A tryptophan lies on a strand of the target, the eukaryotic ribosomal protein L35Ae, beside a patch of small hydrophobic side chains bordered by arginines. A helical minibinder of 94 residues is modelled against this surface.

The target sequence is MATDRLYSKGRVLGYERAMRNQNPNTSLIQVEGVQTTKDAQFYLGKRIAYVYRAKREVNGSKIRVIWGRIARTHGTNGVVKARFRNNLPPKSFGASVRIVSSQGT

The starting binder is PKYKKNMKKLLKSNKSFLKKINKKAKKFLKKEIKKLEKLLKSGFSKKDAIKFLKKAMKDIEKELKKVPESDIKTRENLFHLYVITDDKLRRVKQ

Co-folded model of the target and the binder:
């Protein structure tokens, strides 16, 4: 009935541009399989996680998570803007992100 | 063997994570920790470890379905546990 996936996939494209500079508070995300602004609107308000494996192990795990939310659509090609609780590092560009449902059952 | 070390590290990670999470997620995680402690005391194989990790991920998915959308803290903590568990599954399979 419901999708069996816990999350949808996205990819970090980079920071939002502001005048001559990048705005690291906002990252551009390509949602996988989304080609239009109409379809991208479904994802507004959803939580998003950047999950990465750090070099240093802390308390038995190298896994780190930076949480954010999808704030608004961007352009016409299914790209969205996400604001993360901590700015994403530049090495995140091209990396996968996980978009989790904001609706429980 | 590396898979046994990885499962011991998962226990350490889960116990540490237990200290950082909210009450509802803590209740769930305590149960998972007991299951993992039981596994570690057995003569478990690599195949047993993989089965355990896959079951743990399914248990987290089921728990997430029970948690209201408005309970952001519990849902974020359970998802974090899910990705930690998934990472260990990938390490054990190597």
């Amino acid at each position: 009935m419901a999708t069996d996936r816990l999350y949808s996939k996205g990819r970090v494209l980079g920071y939002e541009r502001a005048m001559r500079n990048q705005n690291p508070n906002t990252s551009l995300i390509q949602v996988e399989g989304v080609q239009t602004t109409k379809d991208a609107q479904f994802y507004l308000g959803k939580r998003i996680a950047y999950v990465y494996r750090a070099k240093r192990e802390v308390n038995g795990s190298k896994i780190r998570v930076i949480w954010g939310r999808i704030a608004r659509t961007h352009g016409t090609n299914g790209v969205v803007k996400a604001r993360f609780r901590n700015n994403l590092p530049p090495k995140s560009f091209g990396a996968s992100v996980r978009i989790v449902s904001s609706q429980g059952t | 063997p590396k898979y046994k070390k990885n499962m011991k590290k998962l226990l350490k990670s889960n116990k540490s994570f237990l200290k950082k999470i909210n009450k509802k997620a803590k209740k769930f995680l305590k149960k998972e920790i007991k299951k993992l402690e039981k596994l570690l005391k057995s003569g478990f194989s690599k195949k047993d470890a993989i089965k355990f990790l896959k079951k743990a991920m399914k248990d987290i998915e089921k728990e997430l379905k029970k948690v209201p959308e408005s309970d952001i803290k519990t849902r974020e903590n359970l998802f974090h546990l899910y990705v930690i568990t998934d990472d260990k599954l990938r390490r054990v399979k190597q």

Every structure and every effect on binding here is a computer's prediction, and none has been measured. Each variant is compared with the reference, the best design so far, and replacements always belong to the binder.

If I introduce E69R and I84Y, where loop residue E69 hydrogen-bonds to target S102 and Q103 and helix 4's I84 touches target I63, does binding go down? Yes, it is predicted to drop. R69 still touches target S102 but makes neither hydrogen bond, while Y84 spreads onto target S61. The lost bonds may matter, though either replacement could be responsible.

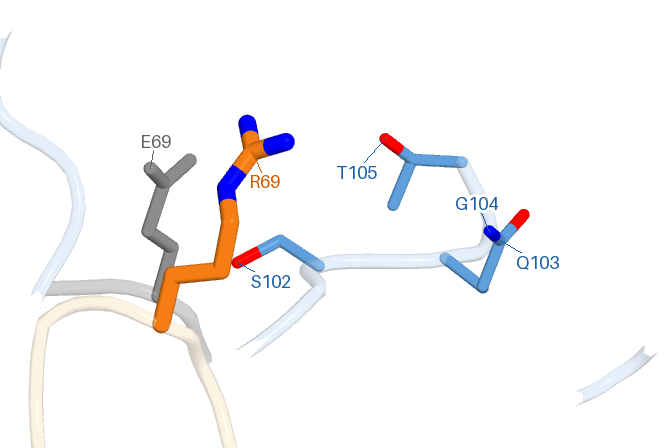
E69R near target S102 and Q103, with the old side chain gray, the new one orange and target residues blue. Throughout, dashed lines are the polar contacts of just the one model drawn; only those that persist from model to model count as bonds in the text.

With H80W and Y82W, at helix 4 positions resting on target V65 and L6 respectively, does the binder become less sticky? Yes, far less in the model. The tryptophans add contacts with target S61 and Y7, but binder F79 loses Y7, and binder K9 and K12 slip from the target's E57–N59 loop. The added bulk may disturb how the binder sits.

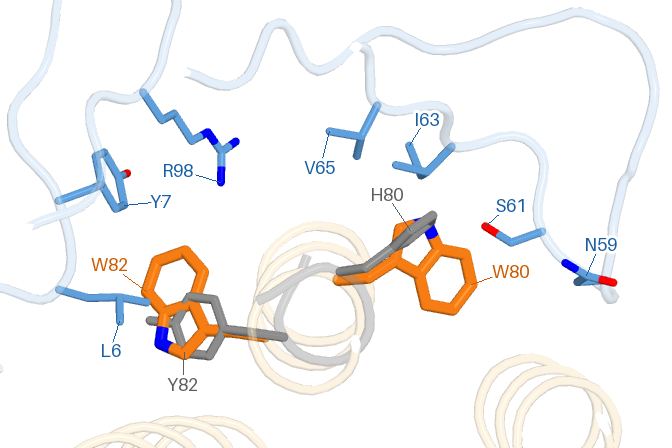
H80W and Y82W with target L6, Y7, S61 and V65.

Helix 1's K9 forms a salt bridge with target E57, and helix 4's F79 nestles among target L6, Y7, W67 and R98. Does K9N with F79I do anything to binding? Yes, the pair is predicted to weaken it. N9 keeps only a hydrogen bond in place of the charge pair, and I79 reaches just target W67 and V100. Both losses are plausible causes.

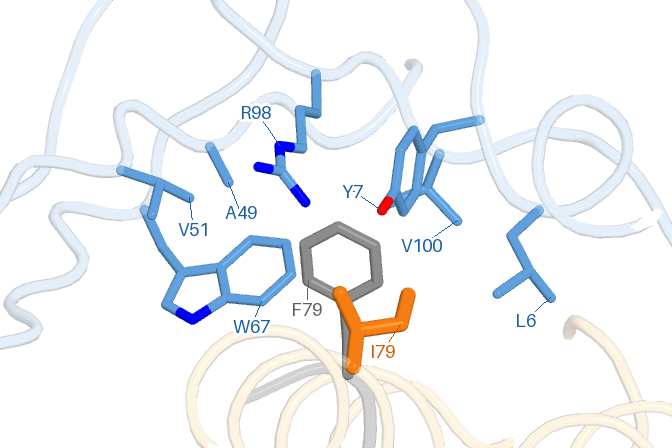
F79I with target L6, Y7, W67, R98 and V100.

Had the binder carried K65L, at a helix 3 position with no steady target contact, would it hold more firmly? No, the model has it holding less firmly. L65 only grazes target Q103, so it may leave a greasy side chain exposed for little return.

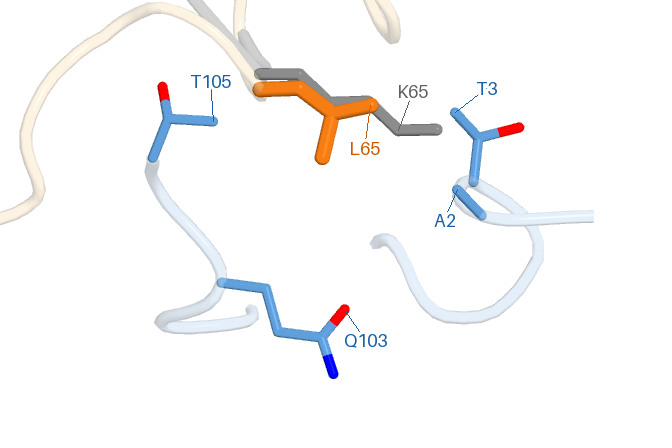
K65L near target T3 and Q103.

If I introduce Y82F, removing the hydroxyl from the ring that lies against target L6, does binding go down? No, predicted binding holds steady. F82 keeps that contact, suggesting the hydroxyl is dispensable.

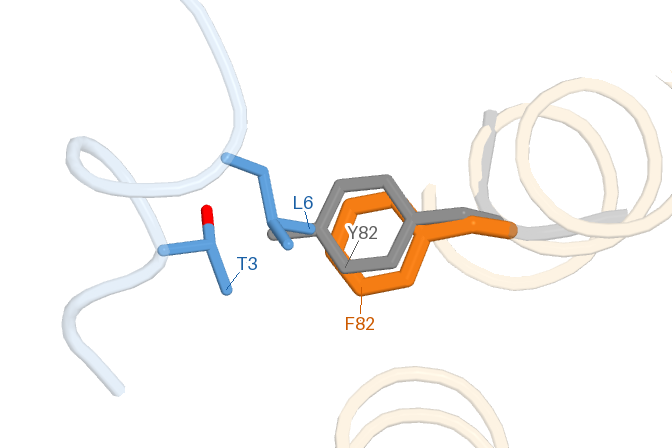
Y82F beside target T3 and L6.

With D86E, at a helix 4 position lacking any steady target contact, does the binder become less sticky? No, it is predicted to become stickier. E86 forms a salt bridge with target R98, presumably because the extra methylene brings its carboxylate within reach. This variant becomes the reference.

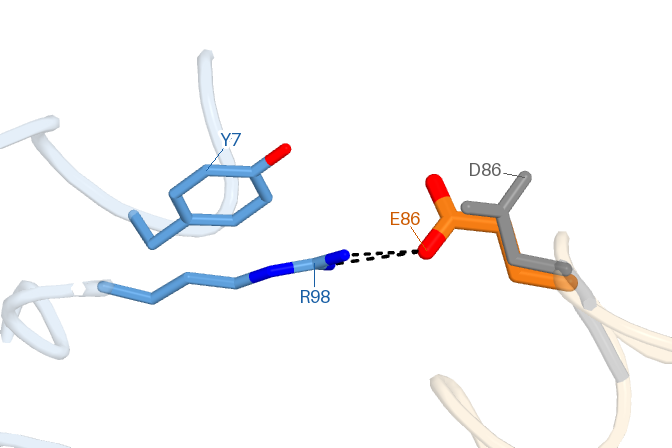
D86E with target Y7 and R98.

Helix 1's S13 touches target G60 and shares a backbone hydrogen bond with N59, while binder E86 pairs with target R98. Do S13G and E86Q affect binding? Yes, they greatly weaken it in the model, and the binder adopts another pose. G13 has no steady contact, and Q86 lands by target V65 and W67. Glycine may loosen the helix and glutamine lacks the charge, but their effects cannot be separated.

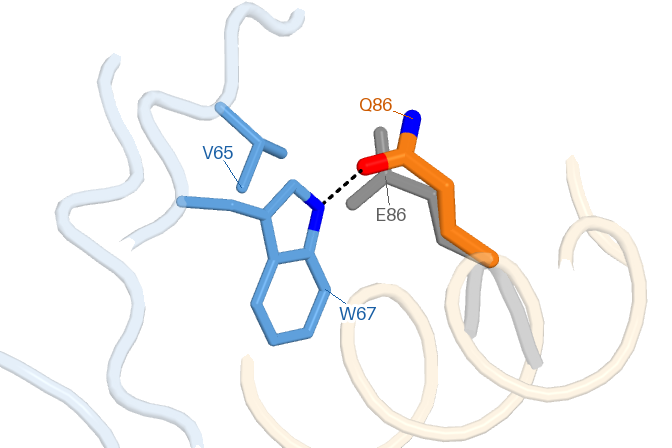
E86Q with target V65 and W67, the earlier binder superimposed on this variant's pose.

Had the binder carried D87W, replacing the helix 4 acid that pairs with target R53 and touches I63, would it hold more firmly? No, its predicted hold is far weaker, and the model finds no placement it can trust. A large neutral ring probably suits this charged spot poorly.

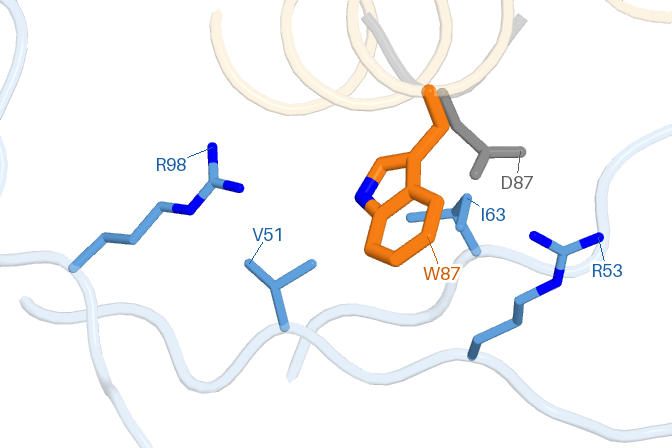
D87W with target V51, R53 and I63.

If I introduce I72S, where helix 4 leans on target R47, does binding go down? Yes, the computed binding drops. S72 hydrogen-bonds to target R69, and other polar contacts appear nearby, but it leaves R47. Serine is probably too small to cover the arginine's hydrocarbon stem.

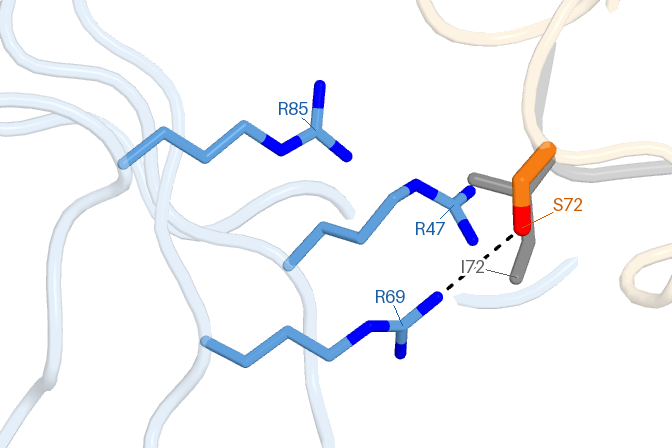
I72S with target R47, R69 and R85.

With H80L and I84V, whose original side chains touch target V65 and I63 respectively, does the binder become less sticky? No, it is modelled as about equally sticky. L80 only brushes V65, V84 touches target S61 and I63, and binder F79 trades target L6 and Y7 for A49 and V51. Gains and losses may cancel. The reference stays.

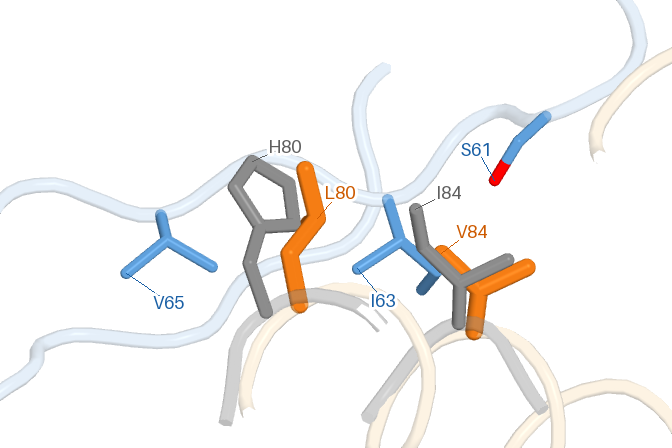
H80L and I84V with target S61, I63 and V65.

Binder E86 pairs with target R98, and R91, also in helix 4, lies against the like-charged target R53. Does E86D with R91S do anything? Yes, predicted binding weakens. D86 loses the salt bridge and S91 scarcely reaches R53. Any relief of repulsion seems insufficient, consistent with the earlier advantage of glutamate over aspartate.

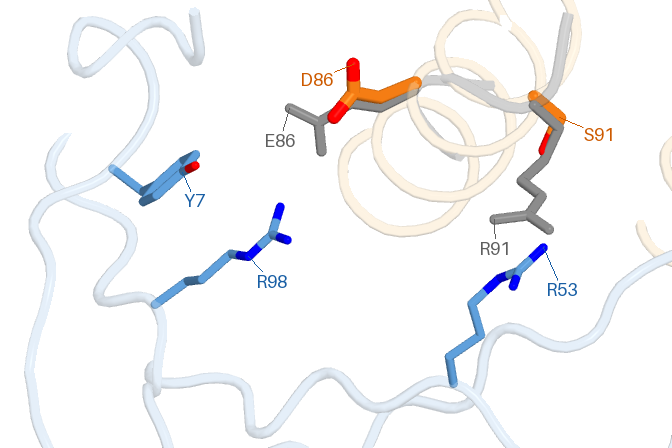
E86D and R91S with target R53 and R98.

Had the binder carried F79V, replacing the ring now among target L6, Y7, W67, R98 and V100, would it hold more firmly? No, less firmly, by prediction. Like isoleucine before it, valine touches only target W67 and V100. This lone replacement suggests that a smaller branched side chain cannot span the patch.

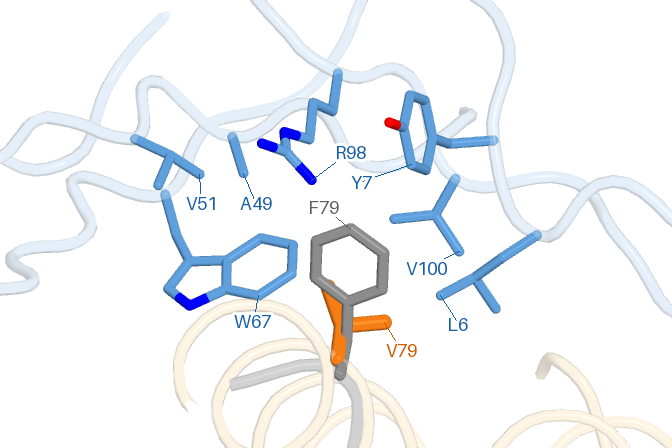
F79V with target L6, Y7, W67, R98 and V100.

If I introduce H80I, again at the position against target V65, does binding go down? Yes, it drops in the model. I80 makes only glancing contact with target V65 and W67. Leucine's contact was also faint, yet it was tolerated alongside I84V, so contacts alone do not explain the difference.

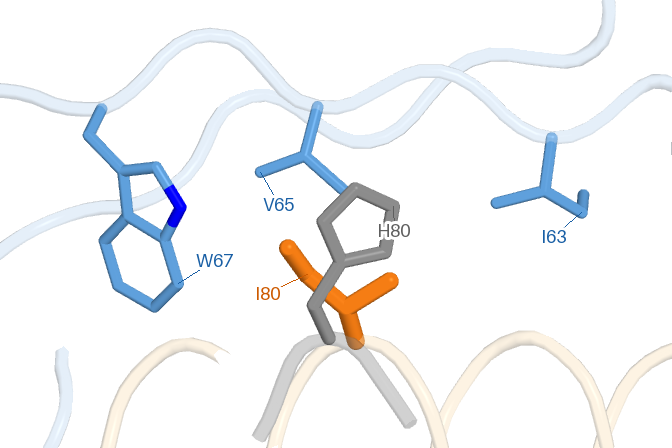
H80I with target I63, V65 and W67.

In helix 3, E61 now just grazes target L6, and L64 rests against it. With E61H and L64M, does the binder become less sticky? No, stickier, the model predicts. H61 lies against target D4 and L6, M64 keeps L6, and binder K65 gains a salt bridge with D4. Binder R75 also hydrogen-bonds to the backbone of target S101. Removing an acid near D4 may help, though neither replacement is tested alone. Both carry forward with E86 as the new reference.

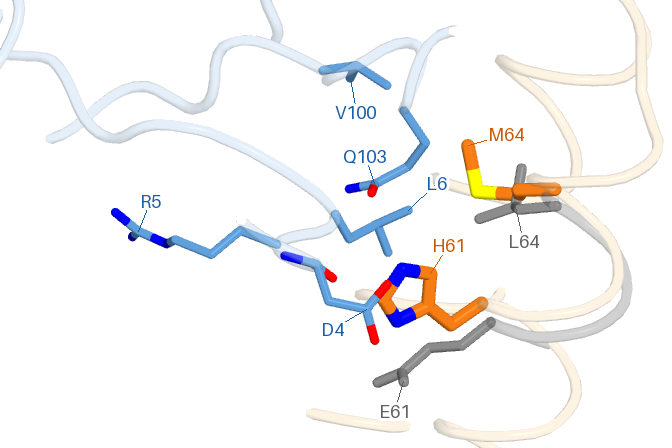
E61H and L64M with target D4, R5 and L6.

Does I72Y, at the position leaning on target R47, do anything to binding? Not really, it is predicted to be neutral and is not kept. Tyrosine retains the contact that serine gave up, suggesting that either an aliphatic or an aromatic side chain can cover this arginine.

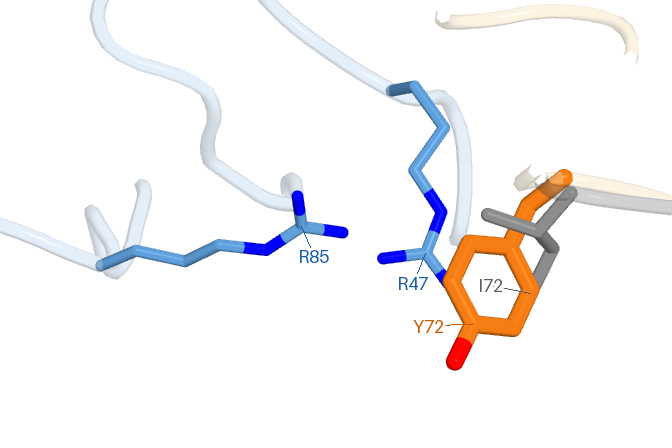
I72Y with target R47 and R85.

Had the binder carried Y82M and D87T, replacing its ring against target L6 and its partner for target R53, would it hold more firmly? No, the predicted hold is much weaker. M82 leaves L6 and grazes target R98, T87 barely meets R53 and I63, and binder K9 loses target E57. The missing acid fits the D87W result, but methionine may share the blame.

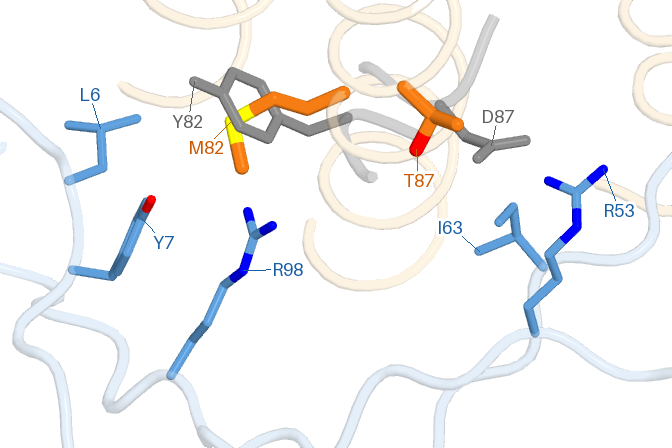
Y82M and D87T with target L6, R53, I63 and R98.

If I introduce M64N, where helix 3 rests on target L6, does binding go down? Yes, it is predicted to fall sharply. N64 has no steady contact, and binder K9 again loses target E57. Leucine and methionine both reach L6, so a short polar side chain probably removes a hydrophobic support.

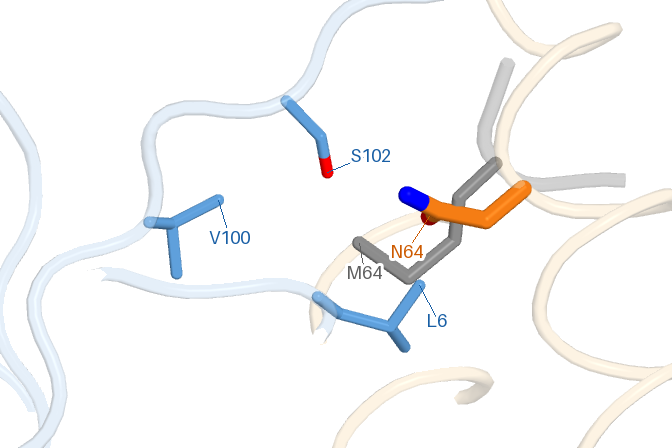
M64N with target L6, V100 and S102.

With S16A, at a helix 1 serine that hydrogen-bonds to target N59, does the binder become less sticky? No, it is about equally sticky in the model, and the reference stands. Alanine still touches N59, so the hydrogen bond appears to add little.

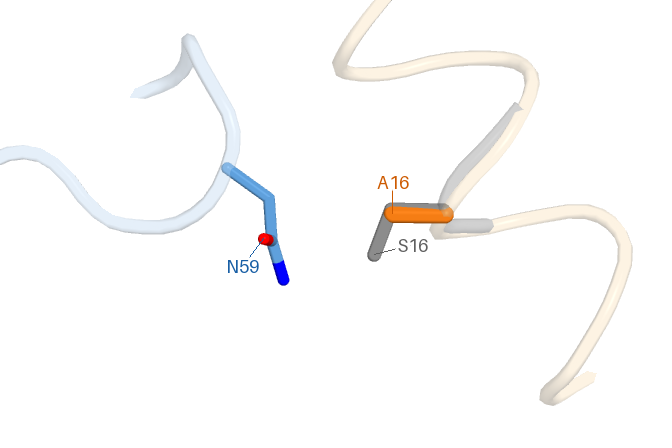
S16A beside target N59.

Does E76V, replacing the helix 4 acid that touches target W67 and pairs with R85, do anything to binding? Yes, it is predicted to weaken it. V76 touches target R47 and W67, but that hydrophobic contact apparently cannot make up for the salt bridge.

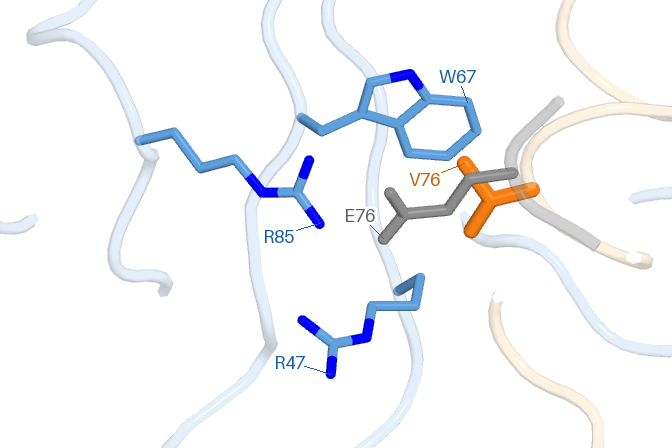
E76V with target R47, W67 and R85.

The best design overall carries E61H, L64M and D86E. It is predicted to bind far better than the start, with a confidently modelled interface.

Its sequence is PKYKKNMKKLLKSNKSFLKKINKKAKKFLKKEIKKLEKLLKSGFSKKDAIKFLKKAMKDIHKEMKKVPESDIKTRENLFHLYVITEDKLRRVKQ

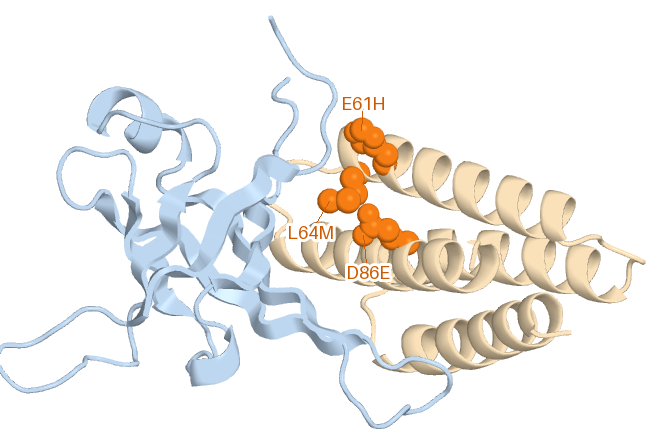
The final complex, with the target pale blue, the binder pale orange and side chains that differ from the start as orange spheres.

What does this target want from a binder? The predictions favor a hydrophobic center bordered by acids, carried mostly by helix 4. Binder F79 spans the patch from target L6 to W67. Target L6 also takes a hydrophobic side chain at binder position 64 and an aromatic one at 82, while H61, introduced with M64, adds contact with target D4. Binder E76, E86 and D87 meet target R85, R98 and R53 respectively, and position 86 needs glutamate's length. Position 72 does best with enough bulk to cover target R47. Helix 1 contacts the target's E57–G60 loop, although the hydroxyl at binder position 16 is optional.

The predictions argue against removing those acids, shrinking F79, or putting short polar side chains at 64 or 72. They also disfavor leucine at 65, isoleucine at 80, and tryptophans together at 80 and 82.